# Shaping a nanobody against a DUF4160 protein

The most distinctive residue at this site is a lysine on one of the target's helices, a single turn from a glutamate, so an approaching binder meets opposite charges side by side. The target is a DUF4160 domain-containing protein from Bacteroidota, and the binder is a nanobody. All structures here are models, and the effects on binding are computed estimates that have not been tested experimentally.

Target sequence: MPTILIINGYRFYFYSADKNEPAHVHVEKGNGDAKIWLEPIIKPKYFNNYKAKEKKEIVEIVSKNYQLLIDKWYEFFRK

Starting nanobody: QVQLVESGGGVVQAGGSLRLSCAASGSVDLIHAMAWYRQAPGNVRRLVAAIFVSDGGLNYEDSVRGRFTISRDNAENTVSLQMNSLKPEDTAIYYCNVLLYDEETYVIVHSWGQGTQVTVSS

Predicted complex (target, then binder):
């Protein structure tokens, strides 16, 4: 489960079992977690134990780091 | 819905300058970021530069850093790309892009302009 980014305490990582899914990123901080689809649009699949401010922060970090995340996804899954 | 009107493309000699402009209209209150992408033949569309509405944060592709400057008008609906010291490898179709943010669902989508050709001749 490689960590791609750590920003503001949020850990952004890939889950190795997700090989056949569309590009996405997992997020964790404290007892909160999330899964965010990257393609074709940035779309949260779920948020657990986050408030609205934290959800907005997560999505903003994903948008600001989009190219890194998508490049690392295809590199990790060799697509 | 956001409509994007691009201008400023063309043909320029290596070492020259161009300024691209893009005006956004419609549901502009949803704009999260404004950006320029480019696509050379046979390649994928790649980020050139972005400016984020919340904090004015800037993001540049490494190959254009120091040569290109993205800016947003204080009217908040026009983004420009000043392109200096142009090289033949900058030849591409340049696309205006906005990121639209939905506060209810936390979804971000792209809206794209039609593209404008920039050709840098040696």
């Amino acid at each position: 489960m490689p960590t791609i980014l750590i920003i503001n305490g949020y850990r952004f990582y890939f889950y190795s079992a997700d090989k056949n899914e569309p590009a996405h990123v997992h997020v964790e901080k404290g007892n909160g977690d999330a899964k965010i689809w990257l393609e074709p649009i940035i779309k949260p699949k779920y948020f657990n134990n986050y408030k609205a401010k934290e959800k907005k922060e997560i999505v903003e970090i994903v948008s600001k780091n989009y190219q890194l995340l998508i490049d690392k996804w295809y590199e990790f899954f060799r697509k | 819905q956001v409509q994007l009107v691009e201008s400023g493309g063309g043909v320029v000699q290596a070492g020259g300058s161009l300024r691209l402009s893009c005006a956004a209209s419609g549901s502009v209150d949803l704009i999260h970021a404004m950006a320029w992408y480019r696509q050379a033949p046979g390649n994928v569309r790649r980020l050139v530069a972005a400016i984020f509405v919340s904090d004015g944060g800037l993001n540049y592709e490494d190959s254009v850093r120091g040569r290109f400057t993205i800016s947003r008008d204080n009217a908040e609906n026009t983004v420009s790309l000043q392109m200096n010291s142009l090289k033949p490898e900058d030849t591409a179709i340049y696309y205006c892009n906005v990121l639209l943010y939905d506060e209810e669902t936390y979804v971000i989508v792209h809206s794209w302009g039609q593209g404008t050709q920039v050709t840098v001749s040696s």

Numbering is sequential along each chain, with no antibody scheme. The lysine is the target's K64 and the glutamate is E60. The nanobody's CDR1 and CDR2 face that helix, while CDR3 lies along the strand containing the target's I42 and reaches K55, K56 and V59. Every mutation is in the nanobody, and each mutant is built on and compared with the best design so far.

## 1. S54R and V109E

Predicted affinity increases with S54R and V109E together. In CDR2, serine's hydrogen bond to the target's E60 gives way to an arginine salt bridge. In CDR3, E109 rests against the target's I41 as valine did. Elsewhere, the nanobody's R46 gains a salt bridge to D71, and its Y106 reaches V59. The new charge pairs are a plausible explanation, but neither mutation is tested alone. Both carry forward.

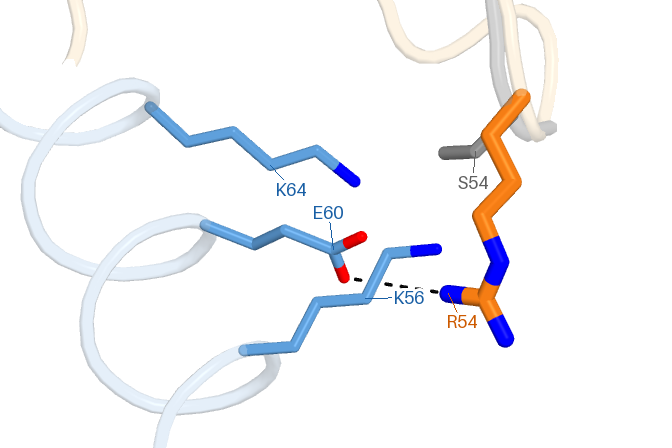
S54R near the target's K56, E60 and K64, with the old side chain gray, the new one orange and target residues blue. Dashes in these pictures mark polar contacts in a single prediction; the text counts only contacts that most of the models share.

## 2. Y101D

Y101D is predicted to weaken binding sharply. The CDR3 tyrosine lies against the target's K56 and V59, whereas aspartate only grazes K56. The nanobody also loses its R46 salt bridge and its Y106–V59 and E109–I41 contacts. An acid near a lysine sounds attractive, but the ring probably contributes by covering nonpolar surface, including the lysine's hydrocarbon stem. Y101 stays.

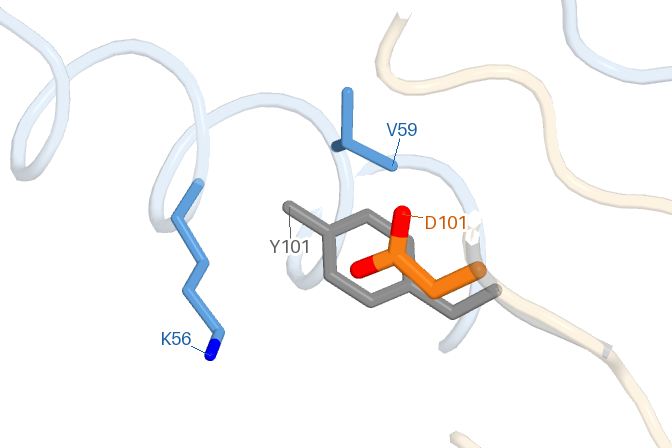
Y101D beside the target's K56 and V59.

## 3. D55N

Swapping D55 for asparagine is expected to reduce affinity greatly. This CDR2 aspartate forms a salt bridge with the target's K64, and asparagine has nearly the same shape without the charge. The mutant cannot be placed reliably on the target, so its contacts are unknown, though the missing charge is the natural suspect. D55 is retained.

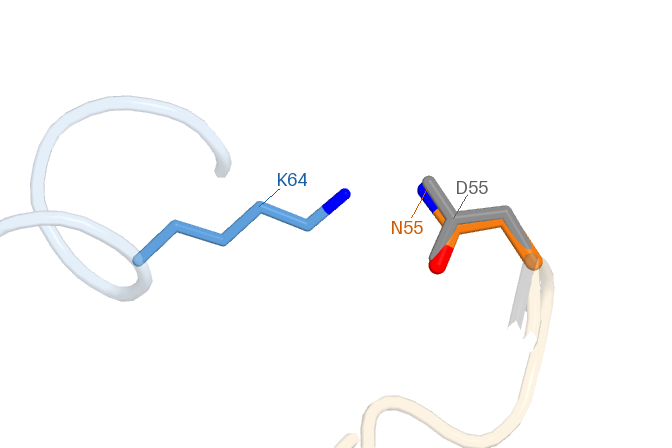
D55N near the target's K64, with the mutant laid onto the earlier design's pose.

## 4. G57D

G57D is predicted to boost binding. Glycine at this CDR2 position makes no lasting contact, while aspartate nestles against the target's K64 and forms a salt bridge with it. The lysine now has both D55 and D57 as partners, which likely explains the gain. G57D joins the best design so far.

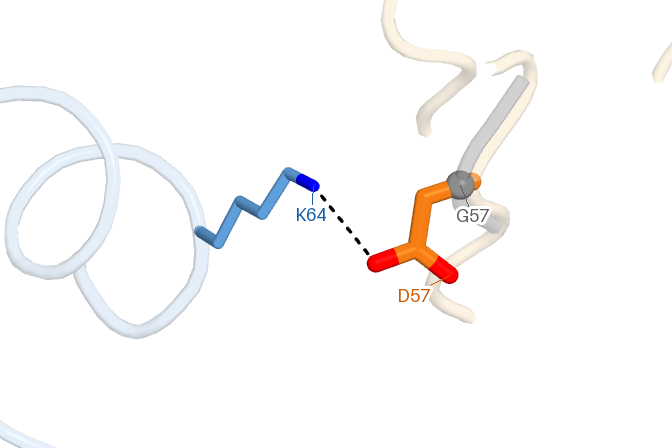
G57D next to the target's K64.

## 5. D55N with D57 present

When D55N is made on this new background, predicted affinity decreases steeply. Aspartate 55 bridges to the target's K64 despite sitting near the like-charged E60. Asparagine removes that possible repulsion but hardly reaches the lysine, and the nanobody's R54 trades proximity to K64 for proximity to K56, another positive charge. D57 apparently cannot substitute for D55, so both remain.

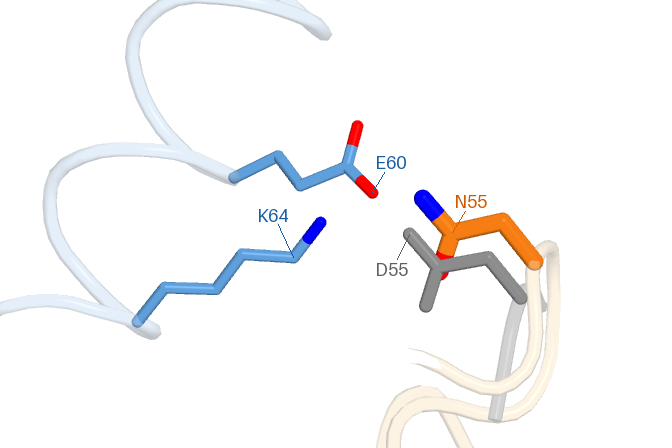
D55N with the target's E60 and K64.

## 6. H32Y and R54N

Combining H32Y with R54N is predicted to diminish binding substantially. H32, in CDR1, touches the target's E60 and hydrogen-bonds to S63; tyrosine keeps only the E60 contact. N54 escapes arginine's close approach to the positive K64 but gives up the E60 salt bridge. Either loss could be responsible, and neither mutation is kept.

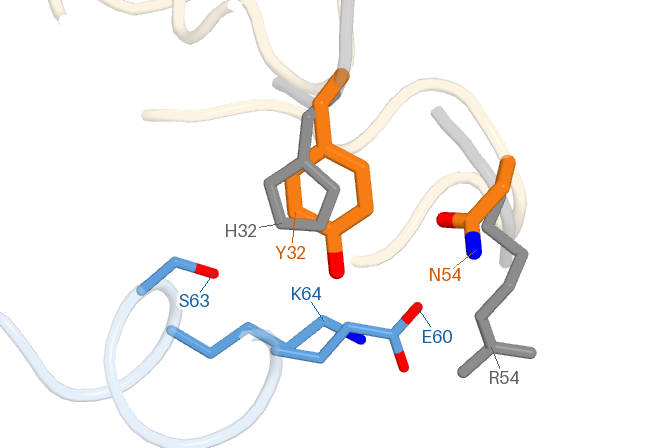
H32Y and R54N facing the target's E60, S63 and K64.

## 7. H32R

With H32R, predicted affinity decreases markedly. Arginine might seem a good partner for the target's E60, yet it merely brushes E60 and K56, and the hydrogen bond to S63 disappears. The nanobody's R54 again ends up near K56. Both replacements at position 32 lose the S63 bond, suggesting that histidine's compact, polar ring has the geometry this spot needs. H32 stays.

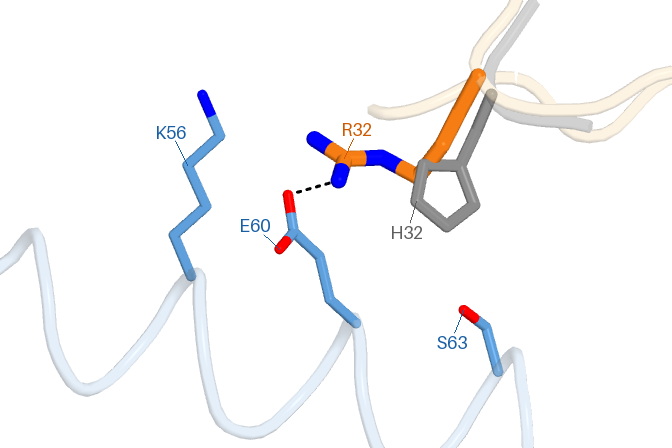
H32R among the target's K56, E60 and S63.

## 8. D57L and Y106K

The pair D57L and Y106K is expected to reduce affinity by a wide margin. Before the change, D57 pairs with the target's K64, and Y106 in CDR3 spreads across P44, F47, K55, K56 and V59. Afterward the nanobody sits differently, with L57 against the target's K43 and K106 bridging to E21. These contacts evidently do not make up for the original ones, though the blame cannot be divided between the mutations. Both are dropped.

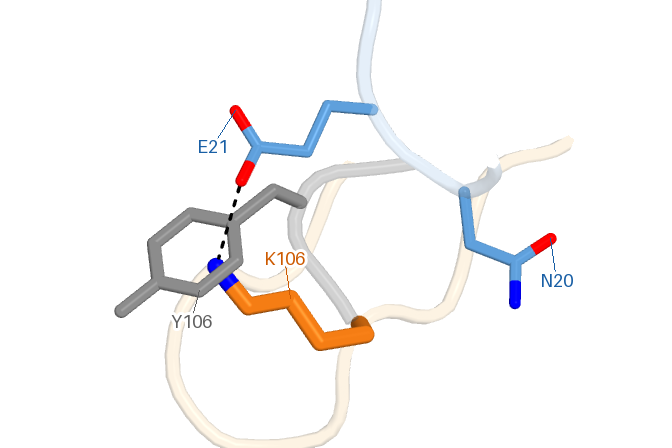
Y106K near the target's N20 and E21, with the old binder laid onto the new pose.

## 9. H110F

H110F is predicted to strengthen binding. This CDR3 histidine only skims the target's P40 and Y66, whereas phenylalanine settles against I41, I42 and Y66. Two isoleucines and an aromatic ring make a greasy patch, which probably suits a nonpolar ring better than a polar imidazole. The best design so far now includes F110.

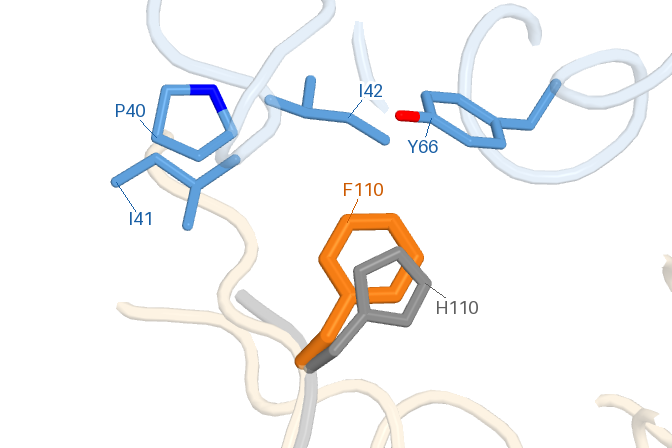
H110F beside the target's P40, I41, I42 and Y66.

## 10. F52M

Predicted affinity decreases strongly with F52M. The CDR2 phenylalanine lies across the target's S63 and K64, while methionine touches only K64. Both side chains are hydrophobic, so the difference likely comes from shape: a flexible chain covers the helix less well than a flat ring. F52 is kept.

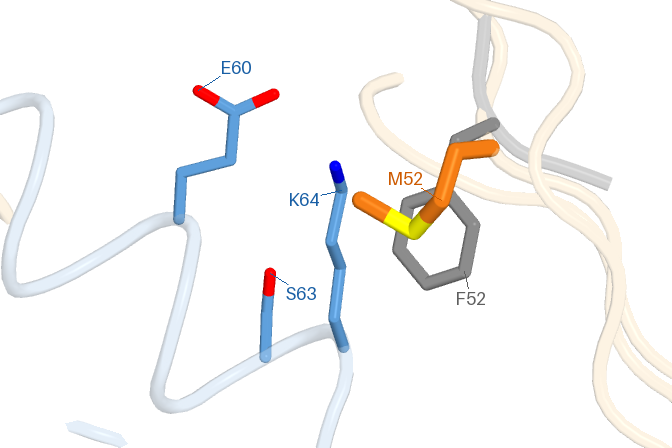
F52M near the target's E60, S63 and K64.

## 11. L99M

L99M leaves predicted affinity essentially unchanged. In CDR3, methionine makes fuller contact with the target's S63, which leucine scarcely reaches. Meanwhile, the nanobody's H32 loses contact with E60 and its R46 with Q67, and R54 is no longer close to K64. These shifts may simply cancel. With no clear gain, L99 stays.

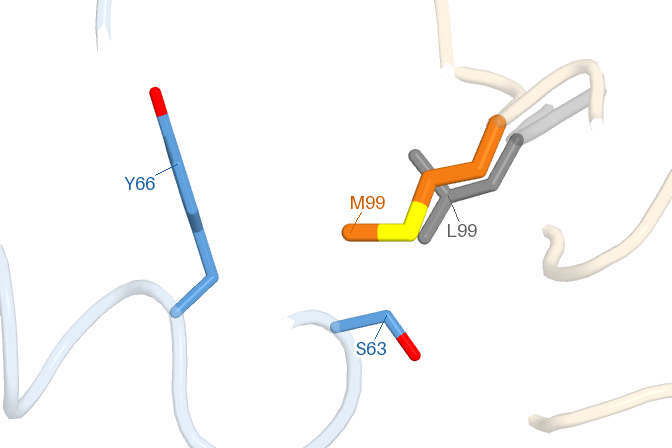
L99M by the target's S63 and Y66.

## 12. F52Y

F52Y is predicted to weaken binding, though less than F52M. Tyrosine keeps the contact with the target's K64 but loses S63, and the nanobody's D57 no longer fits as snugly against the lysine. A ring seems to help here, but the added hydroxyl may disturb how it sits. Phenylalanine remains.

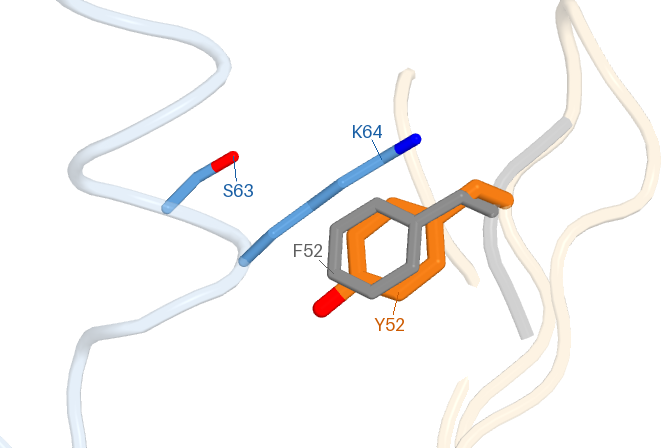
F52Y with the target's S63 and K64.

## 13. Y101T and F110Y

Together, Y101T and F110Y are predicted to diminish binding severely. Threonine gives up tyrosine's contacts with the target's K56 and V59, and Y110 leaves I41 and only grazes I42 and Y66. The nanobody's R46 and L47 also let go of Q67, and its E109 of I41. Given Y101D, losing the ring at 101 is a credible cause, but the separate cost of F110Y is unknown. Neither carries forward.

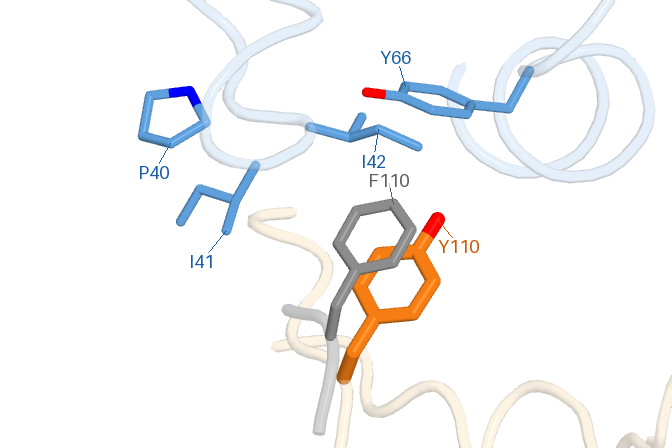
F110Y near the target's P40, I41, I42 and Y66.

## 14. I108W

I108W is expected to reduce affinity drastically. I108, in CDR3, makes a backbone-to-backbone hydrogen bond with the target's I42, while its side chain fits against I42 and V59. The tryptophan mutant has no dependable modeled position on the target. One reasonable guess is that the bulky indole cannot fit while the backbones stay paired. I108 is retained.

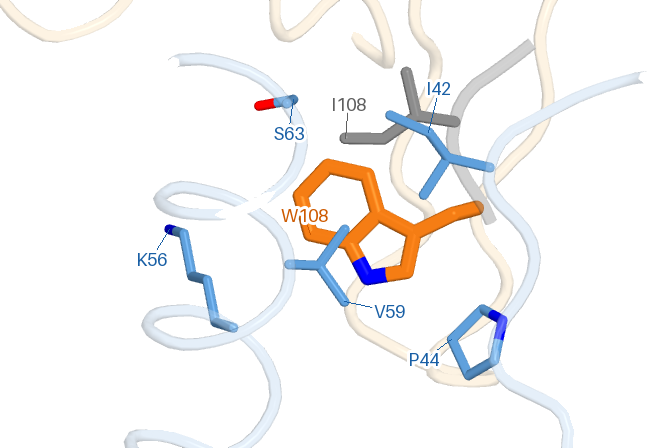
I108W among the target's I42, P44, K56, V59 and S63.

## 15. F52L and N59G

For F52L with N59G, predicted affinity decreases heavily. In CDR2, F52 covers the target's S63 and K64, and N59 hydrogen-bonds to the K64 backbone; neither replacement holds a stable contact. The nanobody's H32 also loses E60 and S63, and its R46 loses Q67. New Y106–V59 and I108–S63 contacts appear not to compensate. The result fits the other changes at 52 but does not isolate N59G. Both mutations are discarded.

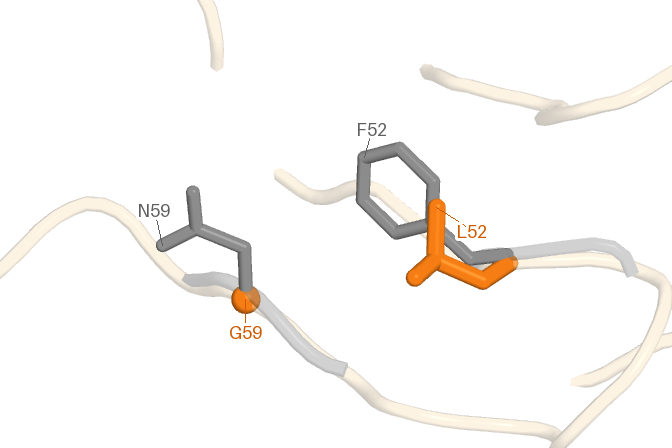
F52L and N59G, with the old binder laid onto the new pose and no target residue close enough to draw.

## 16. E109T

Predicted affinity holds about steady with E109T. Threonine touches the target's I41, just as glutamate and the original valine do, so the charge seems dispensable. That hints that S54R drove the gain in the first mutant, without proving it. E109 stays.

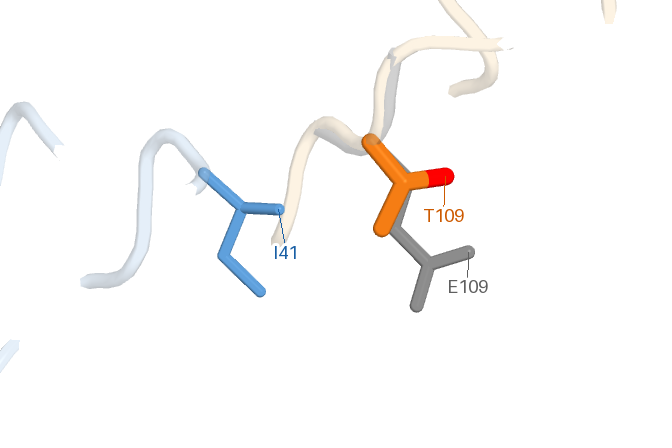
E109T next to the target's I41.

## The resulting design

The best design overall carries S54R, G57D, V109E and H110F. Its predicted affinity is far higher than that of the starting nanobody, and its interface is modeled with confidence.

Final sequence: QVQLVESGGGVVQAGGSLRLSCAASGSVDLIHAMAWYRQAPGNVRRLVAAIFVRDGDLNYEDSVRGRFTISRDNAENTVSLQMNSLKPEDTAIYYCNVLLYDEETYVIEFSWGQGTQVTVSS

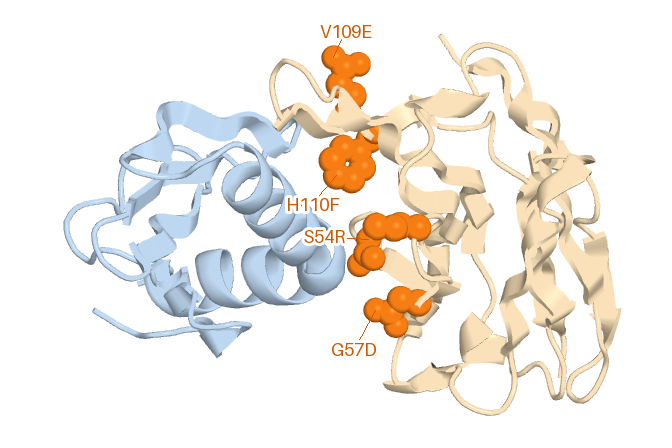
The final complex, with the target pale blue, the nanobody pale orange and side chains that differ from the start shown as orange spheres.

## What this target wants

On the helix, the predictions favor surrounding the target's K64 with aspartates at nanobody positions 55 and 57 and a phenylalanine at 52 that also covers S63. Histidine is preferred at 32, where it hydrogen-bonds to S63. R54 pairing with E60 and N59 bonding to the K64 backbone also belong to the favored design, although neither is tested alone. Framework residues R46 and L47 extend the modeled interface to Q67 and D71.

In CDR3, the predictions favor well-fitted nonpolar contact: Y101 over the target's K56 and V59, I108 against I42 with the backbones paired, and F110 against I41, I42 and Y66. Y106 spans P44, F47, K55 and K56, though its individual contribution is unresolved. Positions 99 and 109 look more tolerant.

The changes to avoid, by these predictions, are neutralizing D55, replacing H32 or F52, shrinking Y101 and putting tryptophan at 108. A nearby opposite charge is not enough to justify a mutation: it is predicted to help at 57, where glycine has no contact to lose, and to hurt at 32 and 101, where it displaces a ring that already fits.